# Substitutions in a nanobody against a helicase associated domain-containing protein

The starting design was a 124-residue nanobody set against a mostly helical surface of a helicase associated domain-containing protein from Streptomyces erythrochromogenes. All structures were modelled, and computation rather than experiment decided whether a substitution helped, hurt or made no difference to binding.

Target, possibly a single domain: MNGRKRHLPRPPGETPAERRAALWDRNLGIAARYAAEHGHLHVPTGCIAEGLRLDAWLYRQRRAWRNGQLTPRQQAALTELGVAVEAPSASMQVPAAGDPG

Starting nanobody: QVQLQESGGGLEQAGDSLRLSCAASGLTLSNHAMGWFRQAPGKEREFVAYILWSSGITYYTNSVKGRFTISRDNAKNTVYLQMNSLKPEDTAVYYCARGRPGIVSTREDAYDYWGQGTQVTVSS

Structure prediction before any mutation:
Amino acid sequence: MNGRKRHLPRPPGETPAERRAALWDRNLGIAARYAAEHGHLHVPTGCIAEGLRLDAWLYRQRRAWRNGQLTPRQQAALTELGVAVEAPSASMQVPAAGDPG
Amino acid sequence: QVQLQESGGGLEQAGDSLRLSCAASGLTLSNHAMGWFRQAPGKEREFVAYILWSSGITYYTNSVKGRFTISRDNAKNTVYLQMNSLKPEDTAVYYCARGRPGIVSTREDAYDYWGQGTQVTVSS
């Protein structure tokens, strides 16, 4: 997904690092909207949300986290969504909005 | 004492702007969504907006998109709701709330701490 966004308008004066951060944040926002709309982040295989293969993106974030490749900022942002680094027995487990009660 | 304290409500005319503030004391906000809800007379409390504290990502109910902006100030442990182009239908008590950790939702039962509310009244 990141490399396929080269045709989006680039704000004047944006550095490559700022662009990479903005694209990552855009994808995180897609995940957040999905969670808000569906009440969970159990994304089905093959799910495309707002043009993003959200299932694949989340998988890559969990893998990057396990491999120590995410910044602390990125880890905090994923934690806010309930994305956790877990054993591979299940897809991401969203702490249930309203489920325990 | 742990609390969320809203302020900034008042009487405005349609078309005016108003900024609400919500100061948190004794609460950790990192890893939480912070939300604004509102309750008009005779209606159920409804979601207005949230901000994810660490990432700054925002989400808005359709009726306020383009008019309202939620923001936060990390140093002041404070959430804001800038309300522009106010309409009489924006009249309500506005509540600030903190989401349960790791839960992103527009449902009020996903929020574990609530402020007392601040009245916003918009006349035509």

Numbering is sequential along each chain. In CDR2, W53, S54 and S55 hydrogen-bonded to target E80, while Y50, I57 and Y59 lay against the target helix bearing L28, G29, R33 and A36. N31 in CDR1 touched target T79. In CDR3, G102 made a backbone hydrogen bond with target G82, and V104 rested on target L81. Each design was built from and compared with the baseline, the best design up to that point.

## T106S/D109I

Neither T106 nor D109, both in CDR3, touched the target consistently. Predicted binding was reduced. The design had no reliable pose, so contacts could not explain the loss.

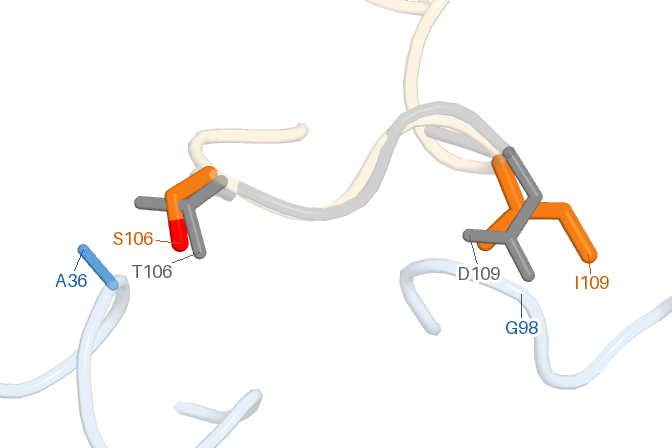
T106S/D109I laid onto the baseline pose near target A36 and G98, with old side chains gray, new ones orange and target residues blue. Only one of the repeated predictions is pictured each time, with dashes for its possible hydrogen bonds; the text follows the consensus of the predictions, so the two can differ.

## L52I/V104I

L52 in CDR2 grazed target A32, E80 and L81, and V104 packed against L81. With isoleucine at both positions, predicted affinity fell and the pose became uncertain. A change in shape beside L81 may have spoiled the fit, though either substitution could have been responsible.

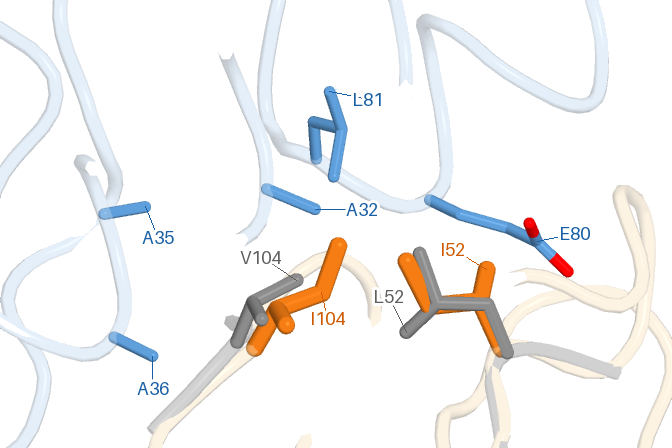
L52I/V104I laid onto the baseline pose near target A32, A36, E80 and L81.

## S55I

S55 in CDR2 hydrogen-bonded to target E80 through both backbone and side chain. Predicted binding improved, and S55I entered the baseline.

I55 gave up those bonds and packed against target D25, L28, R73 and A77. Binder S54 traded its packing on E80 for packing and a hydrogen bond with A77, I57 reached target D25, and N31 left target T79. Burying a nonpolar side chain between two target helices probably outweighed the lost polar contacts.

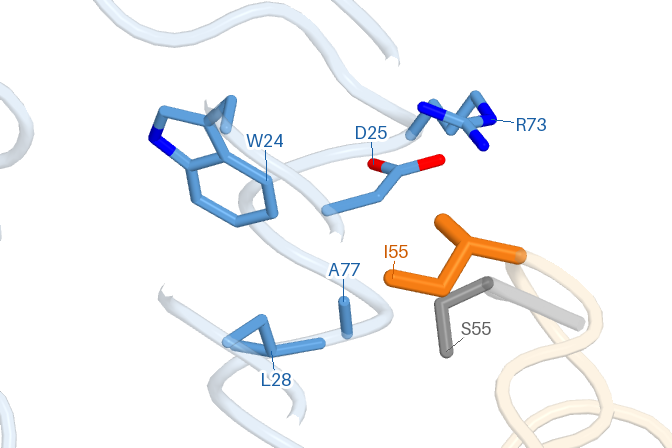
S55I among target D25, L28, R73 and A77, with the old binder laid onto the new pose.

## V104P/S105M

In CDR3, V104 sat on target L81, while S105 only brushed target A36. This pair lowered predicted affinity. P104 lay against target G39 and H40 instead, and M105 scarcely reached E80. Binder P101 gained target T79, but the G102 bond to target G82 and some CDR2 packing disappeared. Proline's constrained backbone may have redirected the loop.

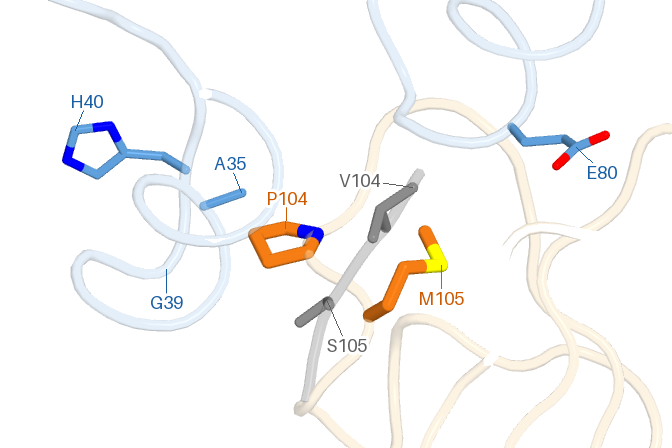
V104P/S105M near target A35, G39, H40 and E80, with the old binder laid onto the new pose.

## I103K/D112G

I103 made marginal contact with target E80, and D112, also in CDR3, had no stable contact. Predicted affinity rose, and both substitutions were kept.

The contacts did not explain the gain: K103 remained marginal, G112 stayed clear of the target, and binder S54 lost its hydrogen bond to target A77. A more positive charge near E80 or altered loop flexibility might have helped.

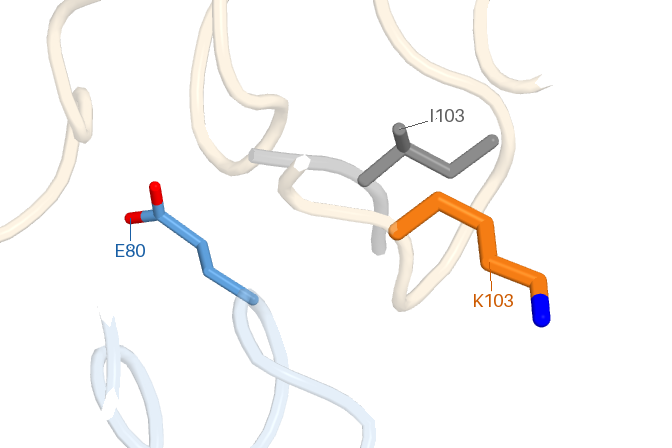
I103K beside target E80.

## I55Y/S105F

I55 nestled among target D25, L28, R73 and A77, and S105 skimmed target A36. Predicted binding was sharply reduced, and no dependable pose emerged. Tyrosine may have been too bulky for the space isoleucine filled, although F105 could also have interfered.

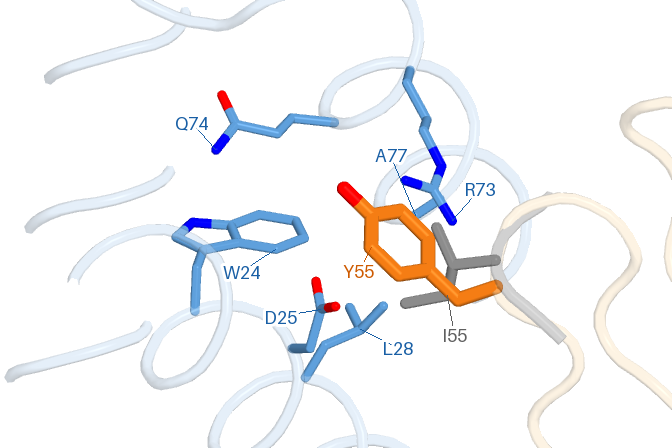
I55Y among target W24, D25, L28, R73 and A77.

## N31S/G102L

N31 lightly touched target A76 and E80, while G102 bonded backbone to backbone with target G82. The result was a large fall in predicted affinity, with no trustworthy pose. Such a close backbone approach may leave little room for leucine, but its effect was not separated from that of N31S.

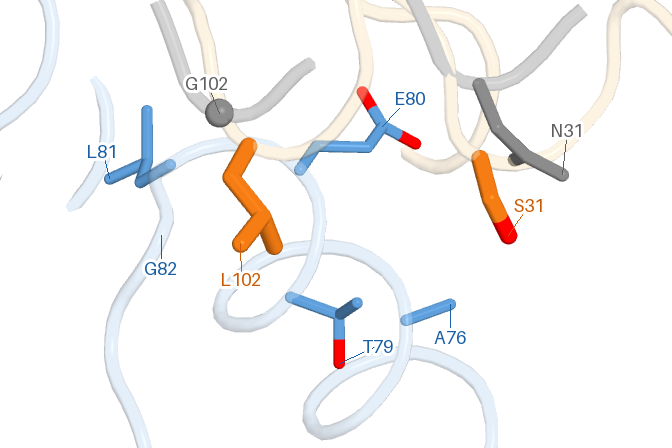
N31S/G102L near target A76, T79, E80, L81 and G82.

## T106S

In this baseline, T106 packed on target A36 and hydrogen-bonded to its backbone. Serine reduced predicted binding. S106 hardly reached A36, and binder S54 lost its packing on target A77. Since both residues carry a hydroxyl, threonine's methyl group probably supplied packing and helped orient the side chain.

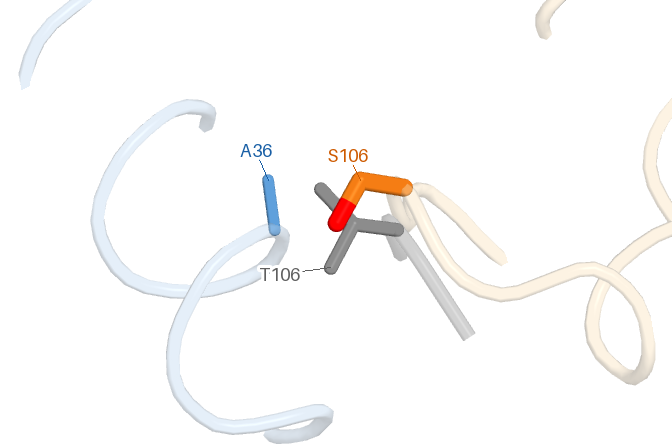
T106S beside target A36.

## G102D/R107Q

G102 held its backbone bond to target G82, whereas R107 in CDR3 had no lasting contact. Predicted affinity dropped steeply. D102 touched G82 without the hydrogen bond, and Q107 remained unengaged. Binder L52 gained packing on target E80, while S54 lost target A77.

Both replacements of G102 thus accompanied large losses, suggesting that the loop needed glycine's small size or flexibility, though neither was tested alone.

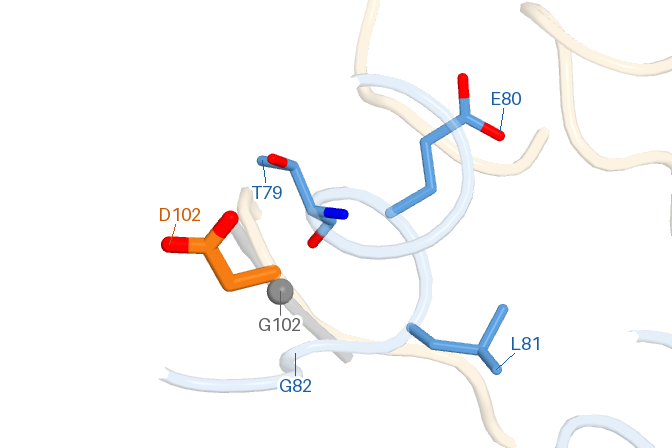
G102D near target T79, E80, L81 and G82.

## Y50F

Y50 in CDR2 packed against target A36 and hydrogen-bonded to the backbone of A32. Removing its hydroxyl improved predicted binding, so F50 joined the baseline. The ring still packed on A36, without the hydrogen bond. That bond may not have repaid the cost of stripping water from a hydroxyl against this alanine-rich surface.

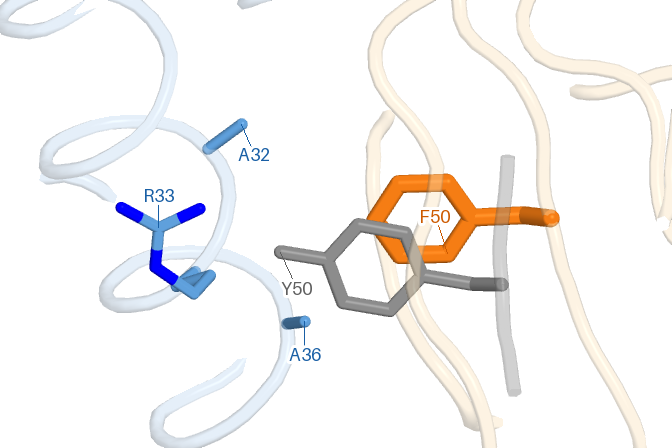
Y50F beside target A32, R33 and A36.

## P101L

P101 in CDR3 rested against target D99. With leucine there, predicted affinity fell. L101 kept that contact and binder L52 gained target E80, but I55 lost target D25. Proline may have helped hold the loop in shape, which these modest contact changes could not establish.

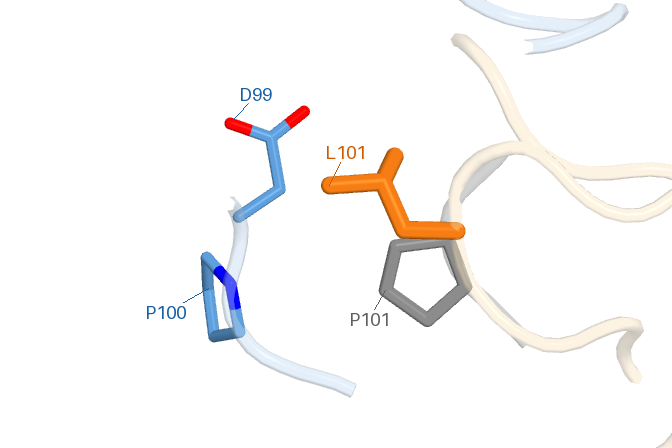
P101L beside target D99 and P100.

## S54T/Y111D

S54 packed on target A76 and A77 and hydrogen-bonded to E80 through backbone and side chain. Y111 in CDR3 made no persistent contact. Predicted binding was reduced, and the nanobody adopted a different pose. T54 retained the E80 bonds but lost the alanine packing, while D111 stayed off the target. The added methyl may have crowded the helix, or losing Y111 may have unsettled CDR3.

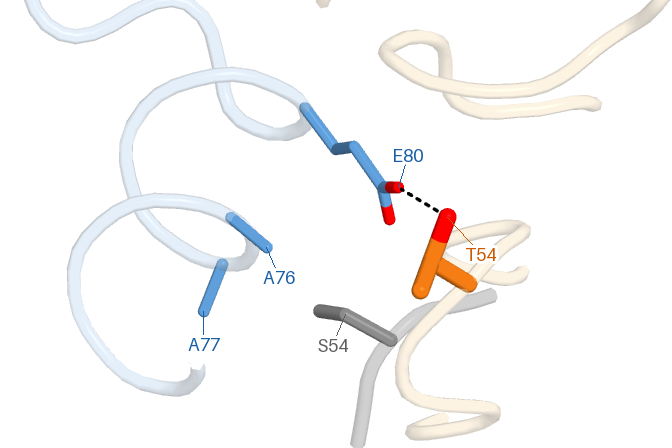
S54T beside target A76, A77 and E80.

## H32Y/A33P

In CDR1, H32 just reached target E80, and A33 had no regular contact. Predicted binding was essentially unchanged, and the baseline stood. Y32 remained peripheral, while P33 and binder L52 both packed on E80. The extra contact evidently brought no net benefit.

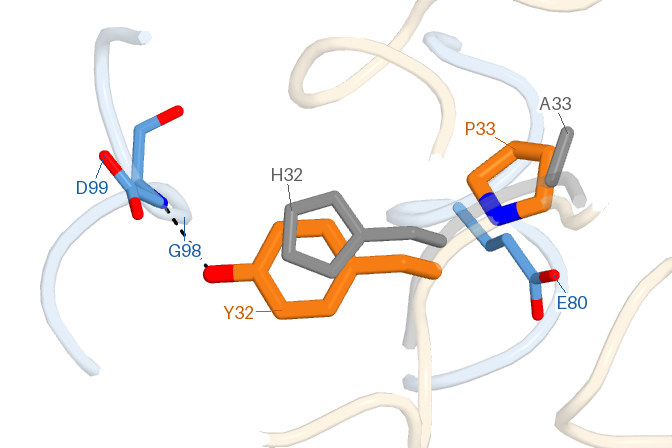
H32Y/A33P near target E80, G98 and D99.

## N31G/L52M

N31 grazed target A76 and E80, and L52 packed on target L81. Predicted affinity rose, and this pair was carried forward.

M52 covered both E80 and L81, while G31 only skimmed E80. New hydrogen bonds joined the backbone of binder A33 to target E80, and binder Y59 to target E37. Flexible, unbranched methionine may have fitted better, and glycine may have let CDR1 settle closer, but their contributions could not be separated.

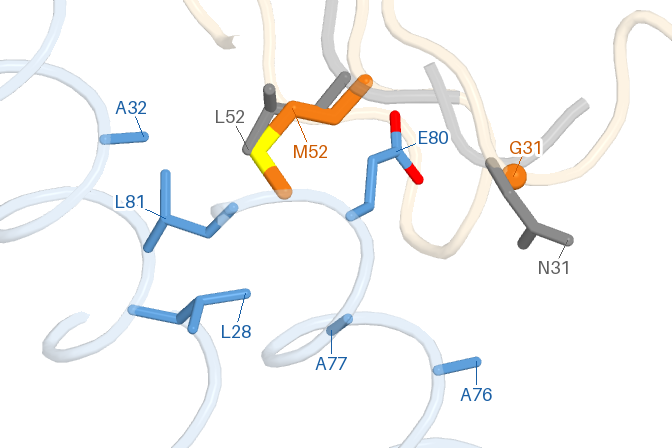
N31G/L52M near target L28, A32, A77, E80 and L81.

## D109S

D109 still had no steady partner on the target. Serine left predicted binding about the same and was not adopted. S109 found no partner either, suggesting that the negative charge mattered little.

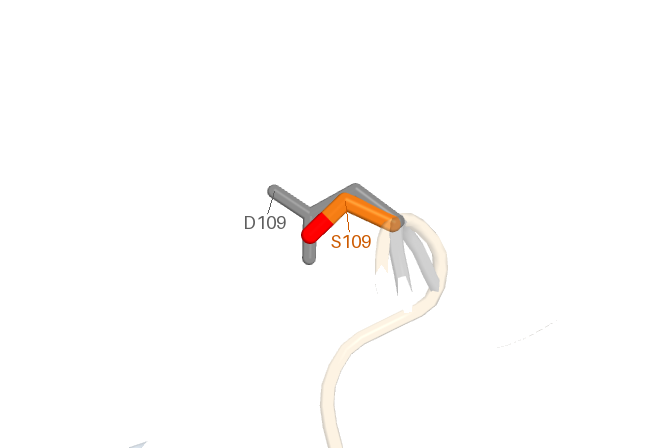
D109S with the old binder laid onto the new pose and no target residue close enough to draw.

## D109E

Here the unengaged D109 was lengthened while keeping its charge. Predicted affinity held level, and aspartate stayed. E109 also formed no stable contact, consistent with a position outside the interface.

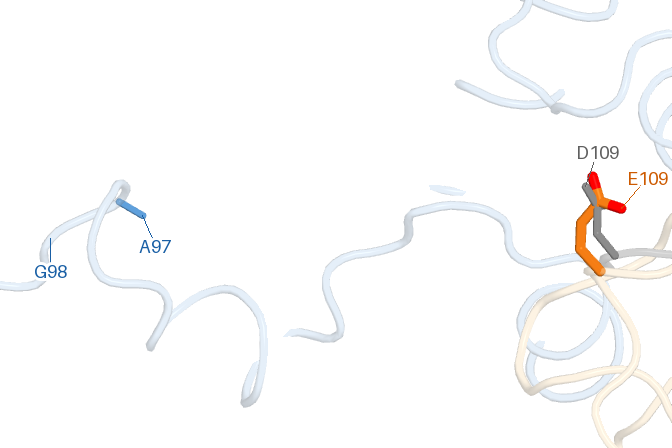
D109E near target A97 and G98.

## R107K

R107 had no sustained contact with the target. Exchanging it for lysine made no appreciable difference to predicted binding, so the baseline remained. K107 was equally unengaged, and either positive side chain appeared acceptable.

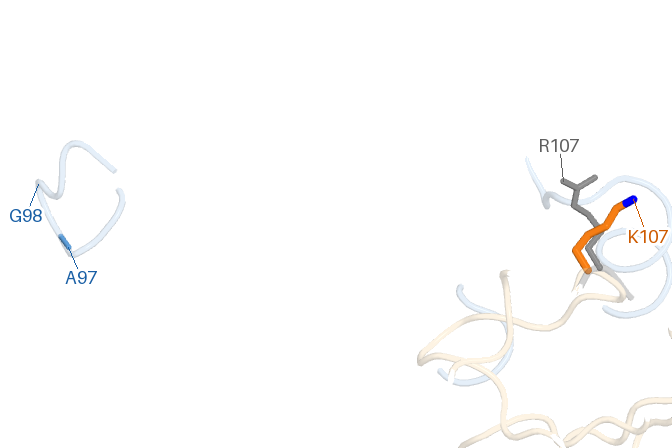
R107K near target A97 and G98.

## K103Y/T106E

K103 lay at the fringe of target E80, and T106 packed on target A36. Predicted binding was reduced. Y103 stayed at the fringe, while E106 kept the packing and added a backbone-to-backbone bond with A36. However, binder Y59 lost its hydrogen bond to target E37. Exchanging a positive charge for a negative one across the pair may have been unfavorable near target E37 and E80.

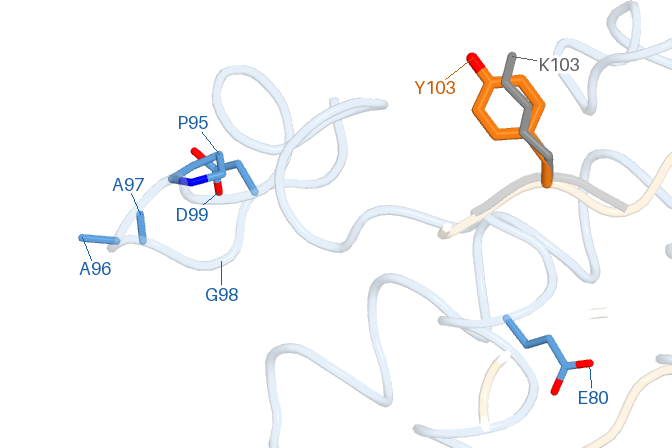
K103Y near target E80 and residues P95 to D99.

## The best design

The N31G/L52M design, which also carried Y50F, S55I, I103K and D112G, was the best overall. Its predicted binding was greatly improved over the start, and its interface was modelled with confidence.

Final nanobody: QVQLQESGGGLEQAGDSLRLSCAASGLTLSGHAMGWFRQAPGKEREFVAFIMWSIGITYYTNSVKGRFTISRDNAKNTVYLQMNSLKPEDTAVYYCARGRPGKVSTREDAYGYWGQGTQVTVSS

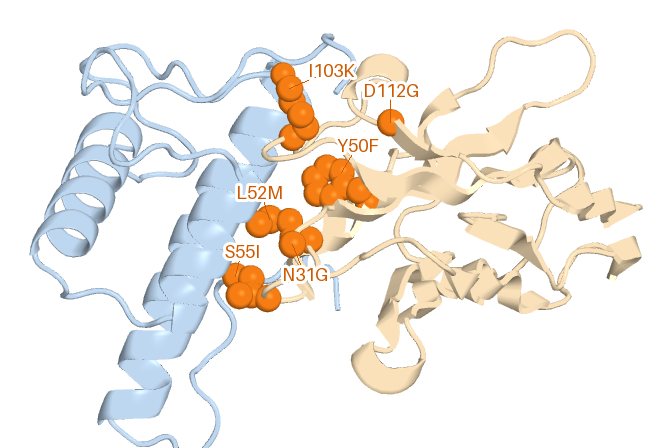
The final complex, with the target pale blue, the binder pale orange and side chains that differ from the start as orange spheres.

## What this target wants from a binder

The predictions favor hydrogen bonds around target E80, supplied by the backbones of binder A33, W53 and S54 and the S54 hydroxyl, with nonpolar packing alongside. The clearest preferences, each isolated by a single substitution, were isoleucine over serine at binder position 55, against target D25, L28, R73 and A77, and phenylalanine over tyrosine at 50 and threonine over serine at 106, both against target A36.

Binder M52 and V104 covered target E80 and L81, I57 covered target L28 and G29, and Y59 packed along target R33 to E37 while bonding to E37. G31, K103 and G112 were favored only as members of pairs.

The predictions argue for keeping binder P101. On the weaker evidence of paired substitutions, they also discourage replacing G102 or V104, enlarging S54 or S105, and placing an aromatic ring at 55. Lysine at 107 and serine or glutamate at 109 were tolerated but offered no predicted gain.